The binder covers a surface formed mostly by a helix of enoyl-CoA hydratase from Alphaproteobacteria, together with a neighbouring strand and nearby loops. Glycines and alanines make the middle of this patch low and smooth, while acidic residues lie toward one end and a glutamine and a lysine toward the other.

The target sequence is: MQEQKLYGRRDGAVGHLVFNNPAKLNAVSLDMWDSFVSILKDFDADPEIRCLVVSGAGGKAFVSGADISKFESERANAEAQVRYDAISKEGYESLYNFSKPTIAKITGYCIGGGMNLAACCDLRYSNEGARFGVPAAKLGLGYGFLRIERFSRIVGLPRAMEFLFTAKQYSSKEAYDMGLVHGVAADAELDAMVDGITGAIAQNAPLTIALAKAAAREIAKPESKQDHKKLEKMAVACFDSEDFKEGRRAFMEKRKPMFKGR

The starting binder, a nanobody of 116 residues, is: QLQLVESGGGLVQAGGSMRLSCAASGTGNLPRMGWHRQAPGKQRELVAKIVAGSPTYDDSVKGRFTISRDNTKNTVYLQMNSLKVEDTAVYYCAAFDTVTTYRLYWGQGTQVTVSS

Here is the predicted structure of the unmutated complex.
Amino acid sequence: MQEQKLYGRRDGAVGHLVFNNPAKLNAVSLDMWDSFVSILKDFDADPEIRCLVVSGAGGKAFVSGADISKFESERANAEAQVRYDAISKEGYESLYNFSKPTIAKITGYCIGGGMNLAACCDLRYSNEGARFGVPAAKLGLGYGFLRIERFSRIVGLPRAMEFLFTAKQYSSKEAYDMGLVHGVAADAELDAMVDGITGAIAQNAPLTIALAKAAAREIAKPESKQDHKKLEKMAVACFDSEDFKEGRRAFMEKRKPMFKGR
Amino acid sequence: QLQLVESGGGLVQAGGSMRLSCAASGTGNLPRMGWHRQAPGKQRELVAKIVAGSPTYDDSVKGRFTISRDNTKNTVYLQMNSLKVEDTAVYYCAAFDTVTTYRLYWGQGTQVTVSS
């Protein structure tokens, strides 16, 4: 049977979204985006899922950009290009706007669209062999404002310009030093590192984490468009929650709390 | 400082059973504990893990091995049933500390040898 190029799986409280086209270094094709959005909706709706991990299969790439073999068929004229842009944008926005914590687990190449996927995640961790780059300038391809804005918020505008102007690839050490990734591990240890991070997230109060992420999304907006009433309502929900009662009780009893998200 | 101490390894006949234990000592929050193994000439690979109470198994051991954790002792166990010669390896306990160091810690390893 043909393996799916993109699939979701559950691992306890963690939803995994896996790019599975290793023969093409997990390049993204237009036909993957419907599955991508659908899997995210399923994980977002599932109260047992506390966070999301995005990864690439095969060990050589996270995602190496769009599938260039389909470039001529998918982007052959202005109408096709508009359709391509709308579908791919919906995919990236569904990841960026995912309500729970998102972690990019990066092995090998993180290139082009892979960089944008990683930038749409809240956290990024990589193996030592990972390579990072945006080759748009080498292809004569325009790189969109929203992608630049999000990337620059992570590494700063000057570093983002170096990425875009030179189209060079950066090492995992360079990515760590500039703040693109939160940690780097040897190949045999990356999975365990990410499991530790997701395990810590899963042990913590979901309503409190949701408030923190919602606040981060409001901070990224112009001040006049920030929804502080939403954040205040979420903060009250934390104070009124059974989890806050459990957290206080567990602290007094010197035990680990059991948070339920309510 | 976190220390992981494995015990329970040794020799066993194919089809037999064995239980490994790994006790974590020291201060830490260990949301992930797990077992890895390394056969001669092979890379170290995951066998089983528990992340926030949820167990996960490598396909090669599903249905034969069971990982469990003692909530009161910071101890993880690996019950290995229906052992095969291919299960022969050094078994390592690993845990990730999310309080102090944000580092992965490994035990010293315990040899499991399955004879035909």

All structures and binding outcomes here come from computed models of the complex, not from measurement. Numbering runs sequentially along each chain and follows no antibody scheme. Every edit is made in the binder, on the baseline, which is the best design so far.

Binder P31 in CDR1 rests on the target's G196, G199 and A200, and binder F96 in CDR3 on its M193 and G196. Do P31D and F96L together hurt binding? Yes, predicted binding suffers greatly. The design finds no reliable placement on the target. A charge against a nonpolar surface and the loss of an aromatic ring could each be costly, but their effects cannot be separated.

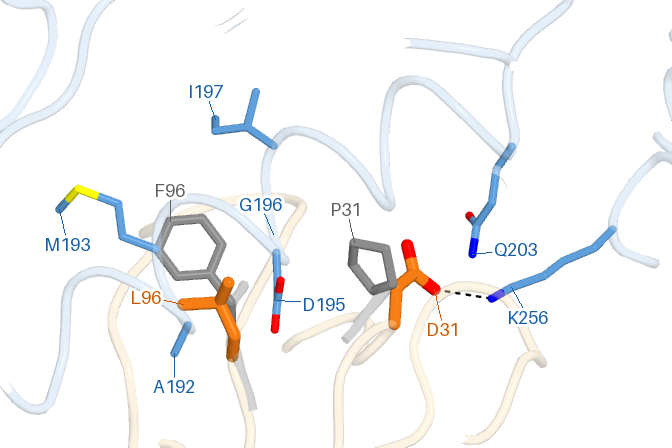
P31D and F96L are shown near target M193, G196 and Q203, with old side chains gray, new ones orange and target residues blue. Each close-up shows one of several predicted models, with close polar atoms joined by dashes; the discussion ignores those that don't recur across predictions.

Binder L104 in CDR3 lies against target E189 and A192. Does L104Y give the target a stronger partner than the baseline? No, a far weaker one is predicted. No convincing complex forms in the model, perhaps because tyrosine's long, rigid ring does not fit where leucine does.

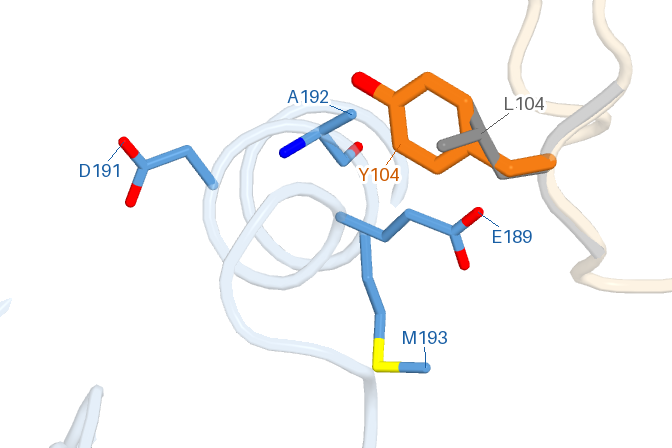
L104Y is laid onto the earlier design's pose beside target E189 and A192.

Binder N29 in CDR1 hydrogen-bonds to target Q203 and K256. Is the N29D design a stronger binder than the baseline? Yes, it is predicted to be stronger, and it becomes the baseline. D29 keeps the bond to Q203 and forms a salt bridge with K256. Elsewhere, binder A52 gains contact with target Q203, while binder T56 stops packing against target D11. The likely benefit is a complementary charge added with almost no change of shape.

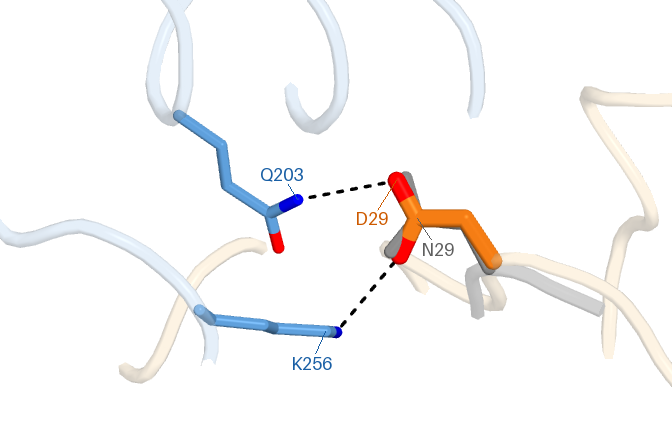
N29D is shown with target Q203 and K256.

Binder K49 in CDR2 forms salt bridges with target D11 and D195 and leans on the latter. Does K49P hurt binding? Yes, modelled binding suffers severely. The binder's position becomes uncertain. Proline removes the positive charge and may also distort the backbone, and either could account for the loss.

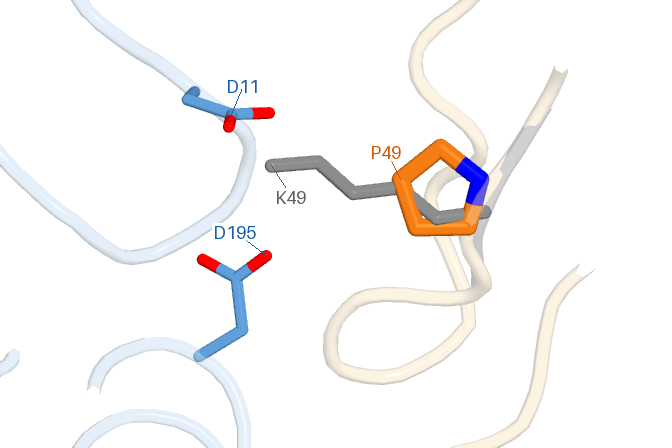
K49P is overlaid on the earlier pose with target D11 and D195.

Does K49N, which swaps that same salt-bridging lysine for a small polar residue, give the target a stronger partner? No, the prediction is a much weaker one. Again no dependable pose emerges. Asparagine is easier on the backbone than proline, so the shared problem is probably the loss of lysine's charge and reach.

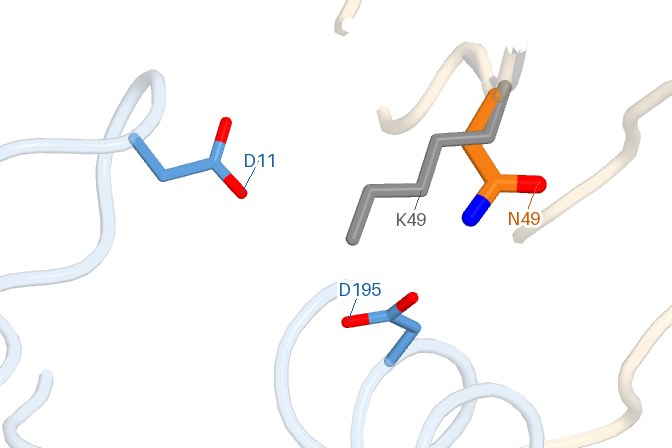
K49N is placed on the earlier pose next to target D11 and D195.

Is the L104H design, which replaces the leucine touching target E189 and A192, a stronger binder than the baseline? No, it is computed to be far weaker. The model cannot place it with confidence. Histidine and tyrosine both bring flat rings with polar groups, which suggests that this spot prefers an aliphatic side chain.

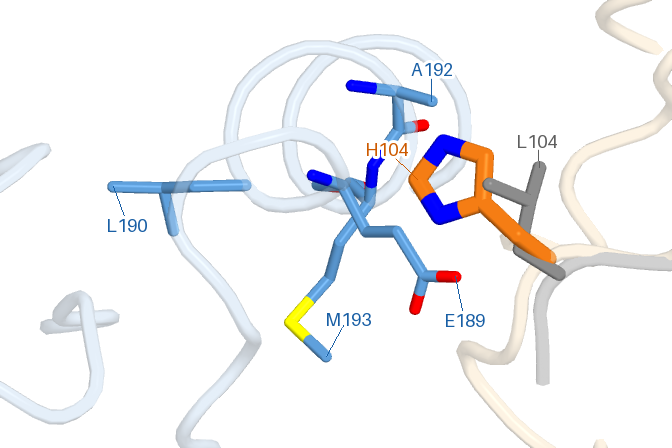
L104H is superimposed on the earlier pose near target E189, A192 and M193.

Binder R32 in CDR1 packs against target A192 and D195 and forms a salt bridge with D195. Does R32D hurt binding? Yes, predicted binding falls sharply. No trustworthy arrangement of the complex is found. Aspartate offers less packing surface and probably turns attraction to D195 into repulsion.

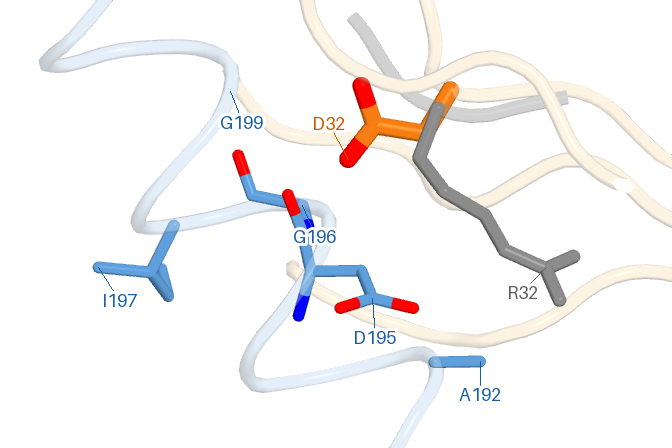
R32D is laid onto the earlier pose facing target A192, D195 and G196.

Binder V51 in CDR2 touches target D195, the salt-bridge partner of binder R32. Do R32Y and V51R together give the target a stronger partner? Yes, a stronger one is predicted, and both edits enter the baseline. Y32 gives up the salt bridge but lies across target A192, D195 and G196. R51 forms salt bridges with target D11 and D195, hydrogen-bonds to T198 and the backbone of D11, and packs along V14, D195, T198 and G199. Binder P31 loses contact with target G196, and binder A52 with target G199 and Q203. A positive charge may reach the acidic pair better from position 51 while tyrosine covers the helix, but the gain belongs to the edits jointly.

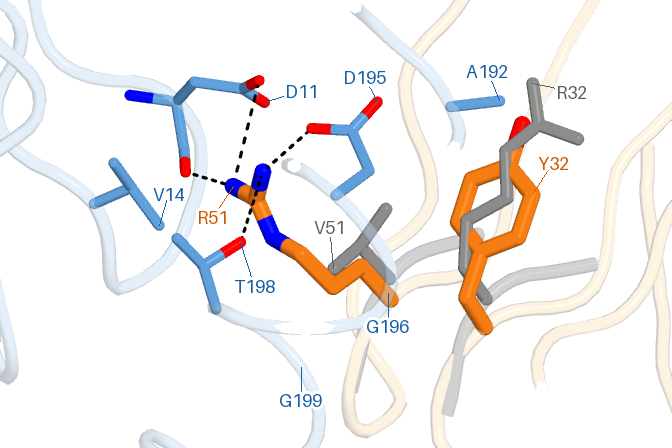
R32Y and V51R are shown among target D11, V14, A192, D195 and T198.

Is the R51M design, which removes the arginine now linking target D11 and D195, a stronger binder than the baseline? No, it is modelled as weaker. M51 still touches target V14, D195 and G199, but makes no salt bridges or hydrogen bonds. A long side chain apparently preserves much of the packing without making up for the polar interactions.

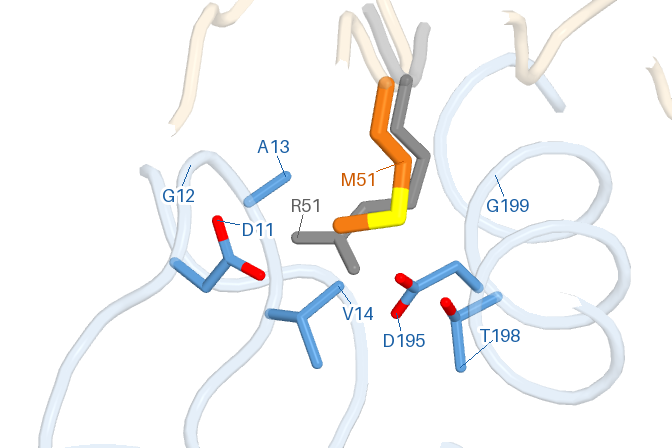
R51M is shown with target D11, V14, D195 and G199.

Binder K49 still pairs with target D11 and D195, now alongside binder R51. Does K49Y hurt binding? Yes, a large loss is predicted. The design has no well-defined bound position. A big neutral residue serves no better than the smaller ones, so the lysine's charge seems to matter even with an arginine nearby.

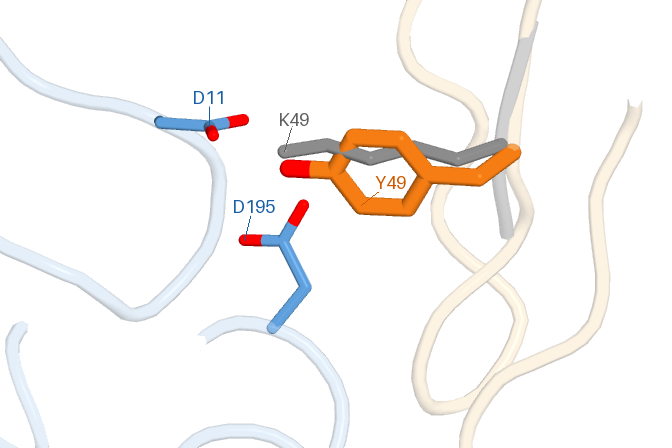
K49Y is overlaid on the earlier pose beside target D11 and D195.

Binder Y102 in CDR3 only grazes target I197. Does Y102F give the target a stronger partner? Yes, the computed partner is stronger, and the edit joins the baseline. F102 settles against I197. Without a hydroxyl that needs water or a hydrogen-bond partner, the ring can probably sit closer to this nonpolar side chain.

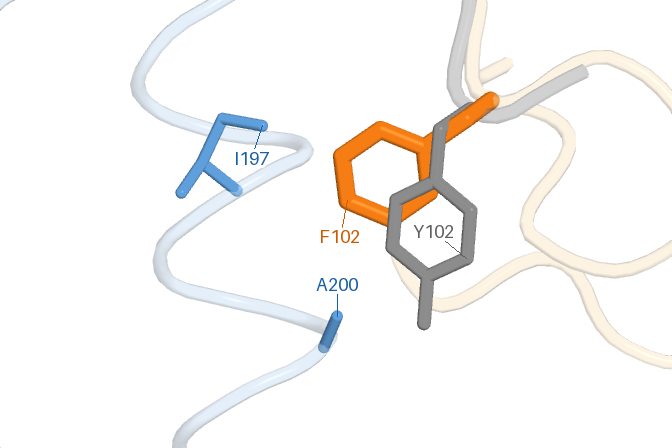
Y102F is shown beside target I197 and A200.

Binder D29 bonds with target Q203 and K256, and binder F102 rests on target I197. Is a design with D29R and F102Y a stronger binder than the baseline? No, it is predicted to be much weaker. R29 hydrogen-bonds to the backbone of Q203 and lies against K256 with no salt bridge, while Y102 makes no lasting contact. Restoring tyrosine undoes the previous gain, and the larger size of this loss suggests a further cost from putting arginine beside a lysine.

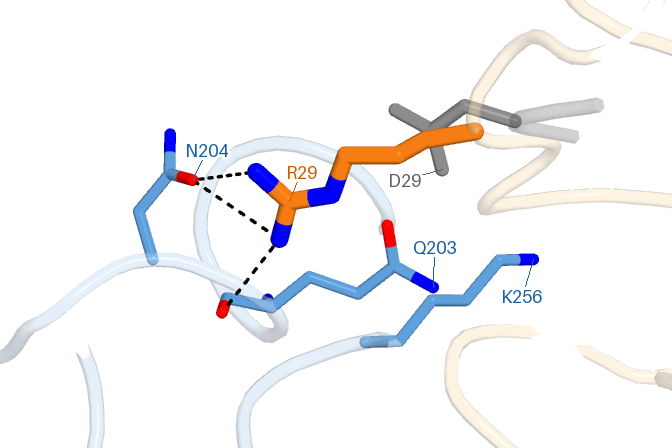
D29R is shown with target Q203, N204 and K256.

Binder R51 bridges target D11 and D195 and stretches over target V14, T198 and G199. Does R51T hurt binding? Yes, predicted binding suffers. T51 merely brushes D195 and G199. Like methionine, threonine lacks the charge that seems to suit this site, and it is probably also too short to keep the packing.

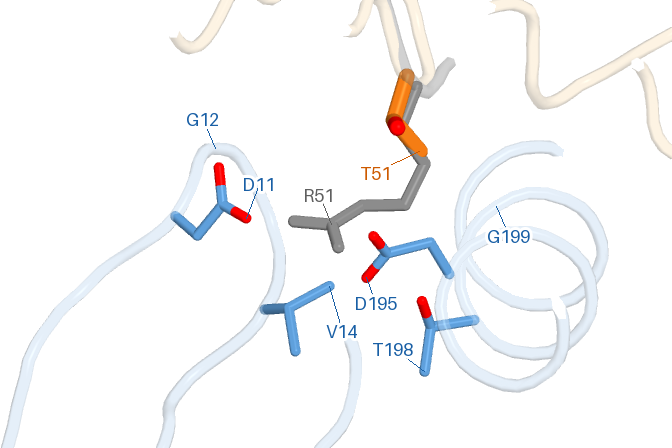
R51T is shown near target D11, V14, D195 and G199.

Binder T56 in CDR2 hydrogen-bonds to target D11, and binder F96 now sits on target G196 and I197. Do T56R and F96L give the target a stronger partner? No, a far weaker one is expected. The model yields no credible pose. Arginine might crowd the binder's K49 and R51, or leucine might cover the helix less well than a flat ring, but neither edit is isolated.

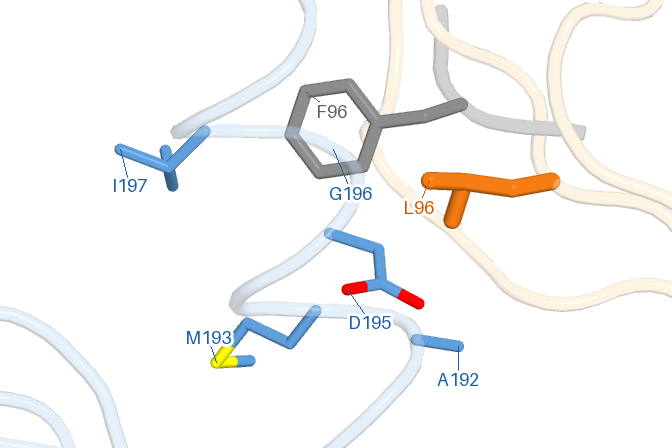
F96L is shown against target M193, G196 and I197.

Binder A52 in CDR2 lightly touches target G199, A202 and Q203, while binder T56 keeps its hydrogen bond to target D11. Is a design with A52G and T56S a stronger binder than the baseline? No, it is computed to be weaker. G52 has no consistent contact, and S56 only skims D11. Each edit removes a methyl group, which may loosen the loop and its fit, though their shares in the loss are unknown.

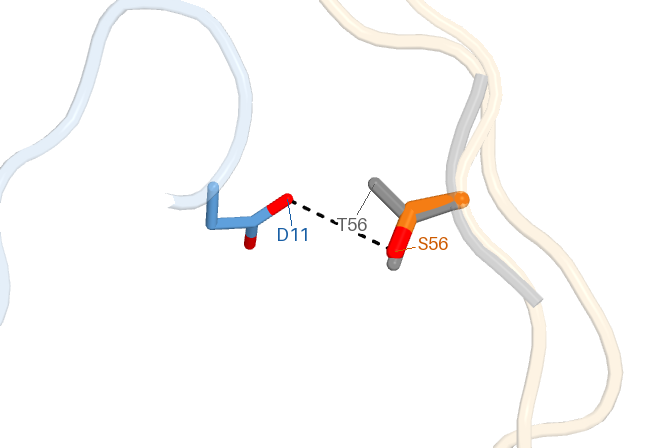
T56S is shown with target D11.

Binder P31 now nestles against target G199, A200 and Q203. Does P31H hurt binding? Yes, modelled binding suffers greatly. H31 touches and hydrogen-bonds to Q203 but leaves G199 and A200. Binder D29 loses its own bond to Q203, and binder R51 loses its packing against target V14 and T198. A new hydrogen bond from R51 to the backbone of target D195, and contact between binder T98 and target A200, do not compensate. Compact proline probably lets the loop lie close to the helix in a way that histidine cannot.

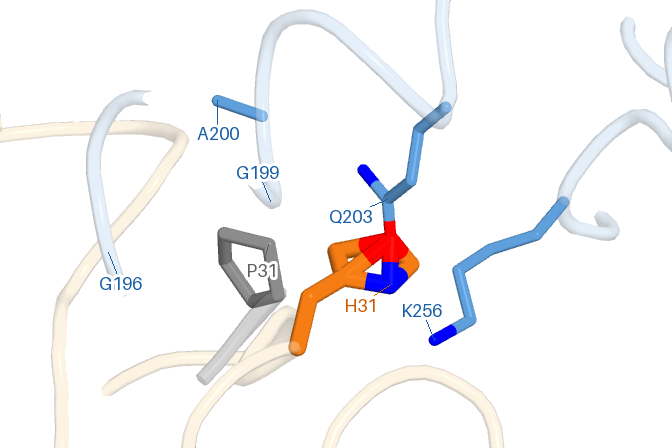
P31H is shown with target G199, A200 and Q203.

Binder Y32 covers target A192, D195 and G196, and binder F96 covers target G196 and I197. Do Y32T and F96H give the target a stronger partner? No, a much weaker one is predicted. Where this design would sit is unresolved. Both edits put smaller, more polar side chains over the helix and plausibly weaken its packing, but neither can be blamed alone.

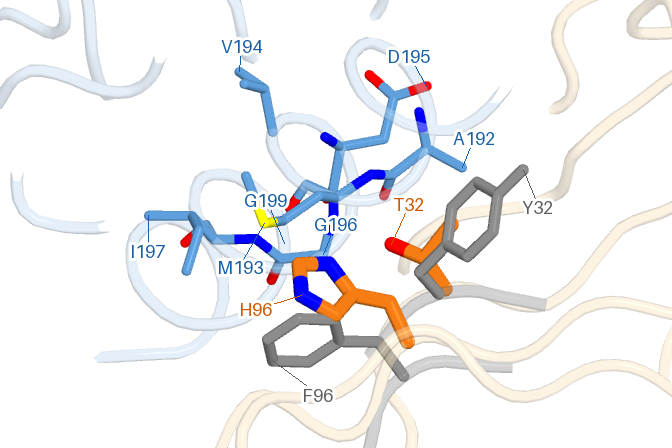
Y32T and F96H are laid onto the earlier pose over target A192, D195, G196 and I197.

The best design overall carries N29D, R32Y, V51R and Y102F. It is predicted to bind far better than the starting nanobody, and its interface is modelled with confidence.

Its sequence is: QLQLVESGGGLVQAGGSMRLSCAASGTGDLPYMGWHRQAPGKQRELVAKIRAGSPTYDDSVKGRFTISRDNTKNTVYLQMNSLKVEDTAVYYCAAFDTVTTFRLYWGQGTQVTVSS

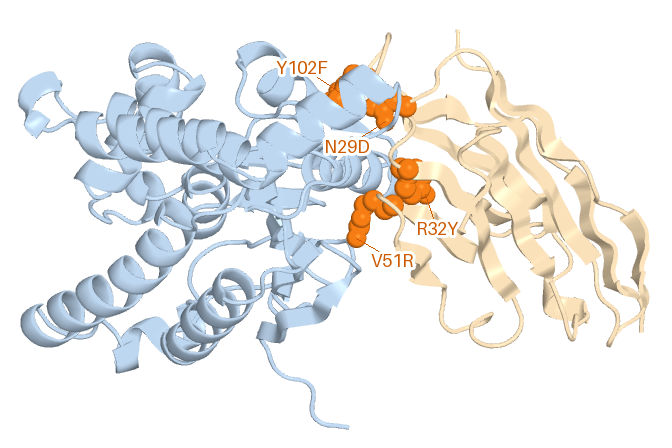
The whole final complex is shown with the target pale blue, the binder pale orange and the side chains that differ from the start as orange spheres.

The predictions favor a binder that matches the charge at each end of this patch. The target's D11 and D195 call for long, positive side chains, supplied by binder K49 and R51, with binder T56 adding a hydrogen bond to D11. At the other end, target Q203 and K256 suit an aspartate at binder position 29.

Along the helix, the predictions favor close packing: compact proline at binder position 31 over target G199 and A200, phenylalanine at 102 against target I197, and leucine at 104 against target A192. The binder's aromatic Y32 and F96 cover target G196, although the case for these rings rests on designs with paired edits. Binder W106, in the framework, hydrogen-bonds to target E189, but its importance is untested.

The models argue against neutral replacements at binder positions 49 and 51, an acid at 32, histidine at 31, polar rings at 104, the tyrosine hydroxyl at 102 and, probably, a positive charge at 29. Trimming binder A52 and T56 together is also disfavored, and every design that gives up binder F96, always alongside another edit, is predicted to bind far more weakly.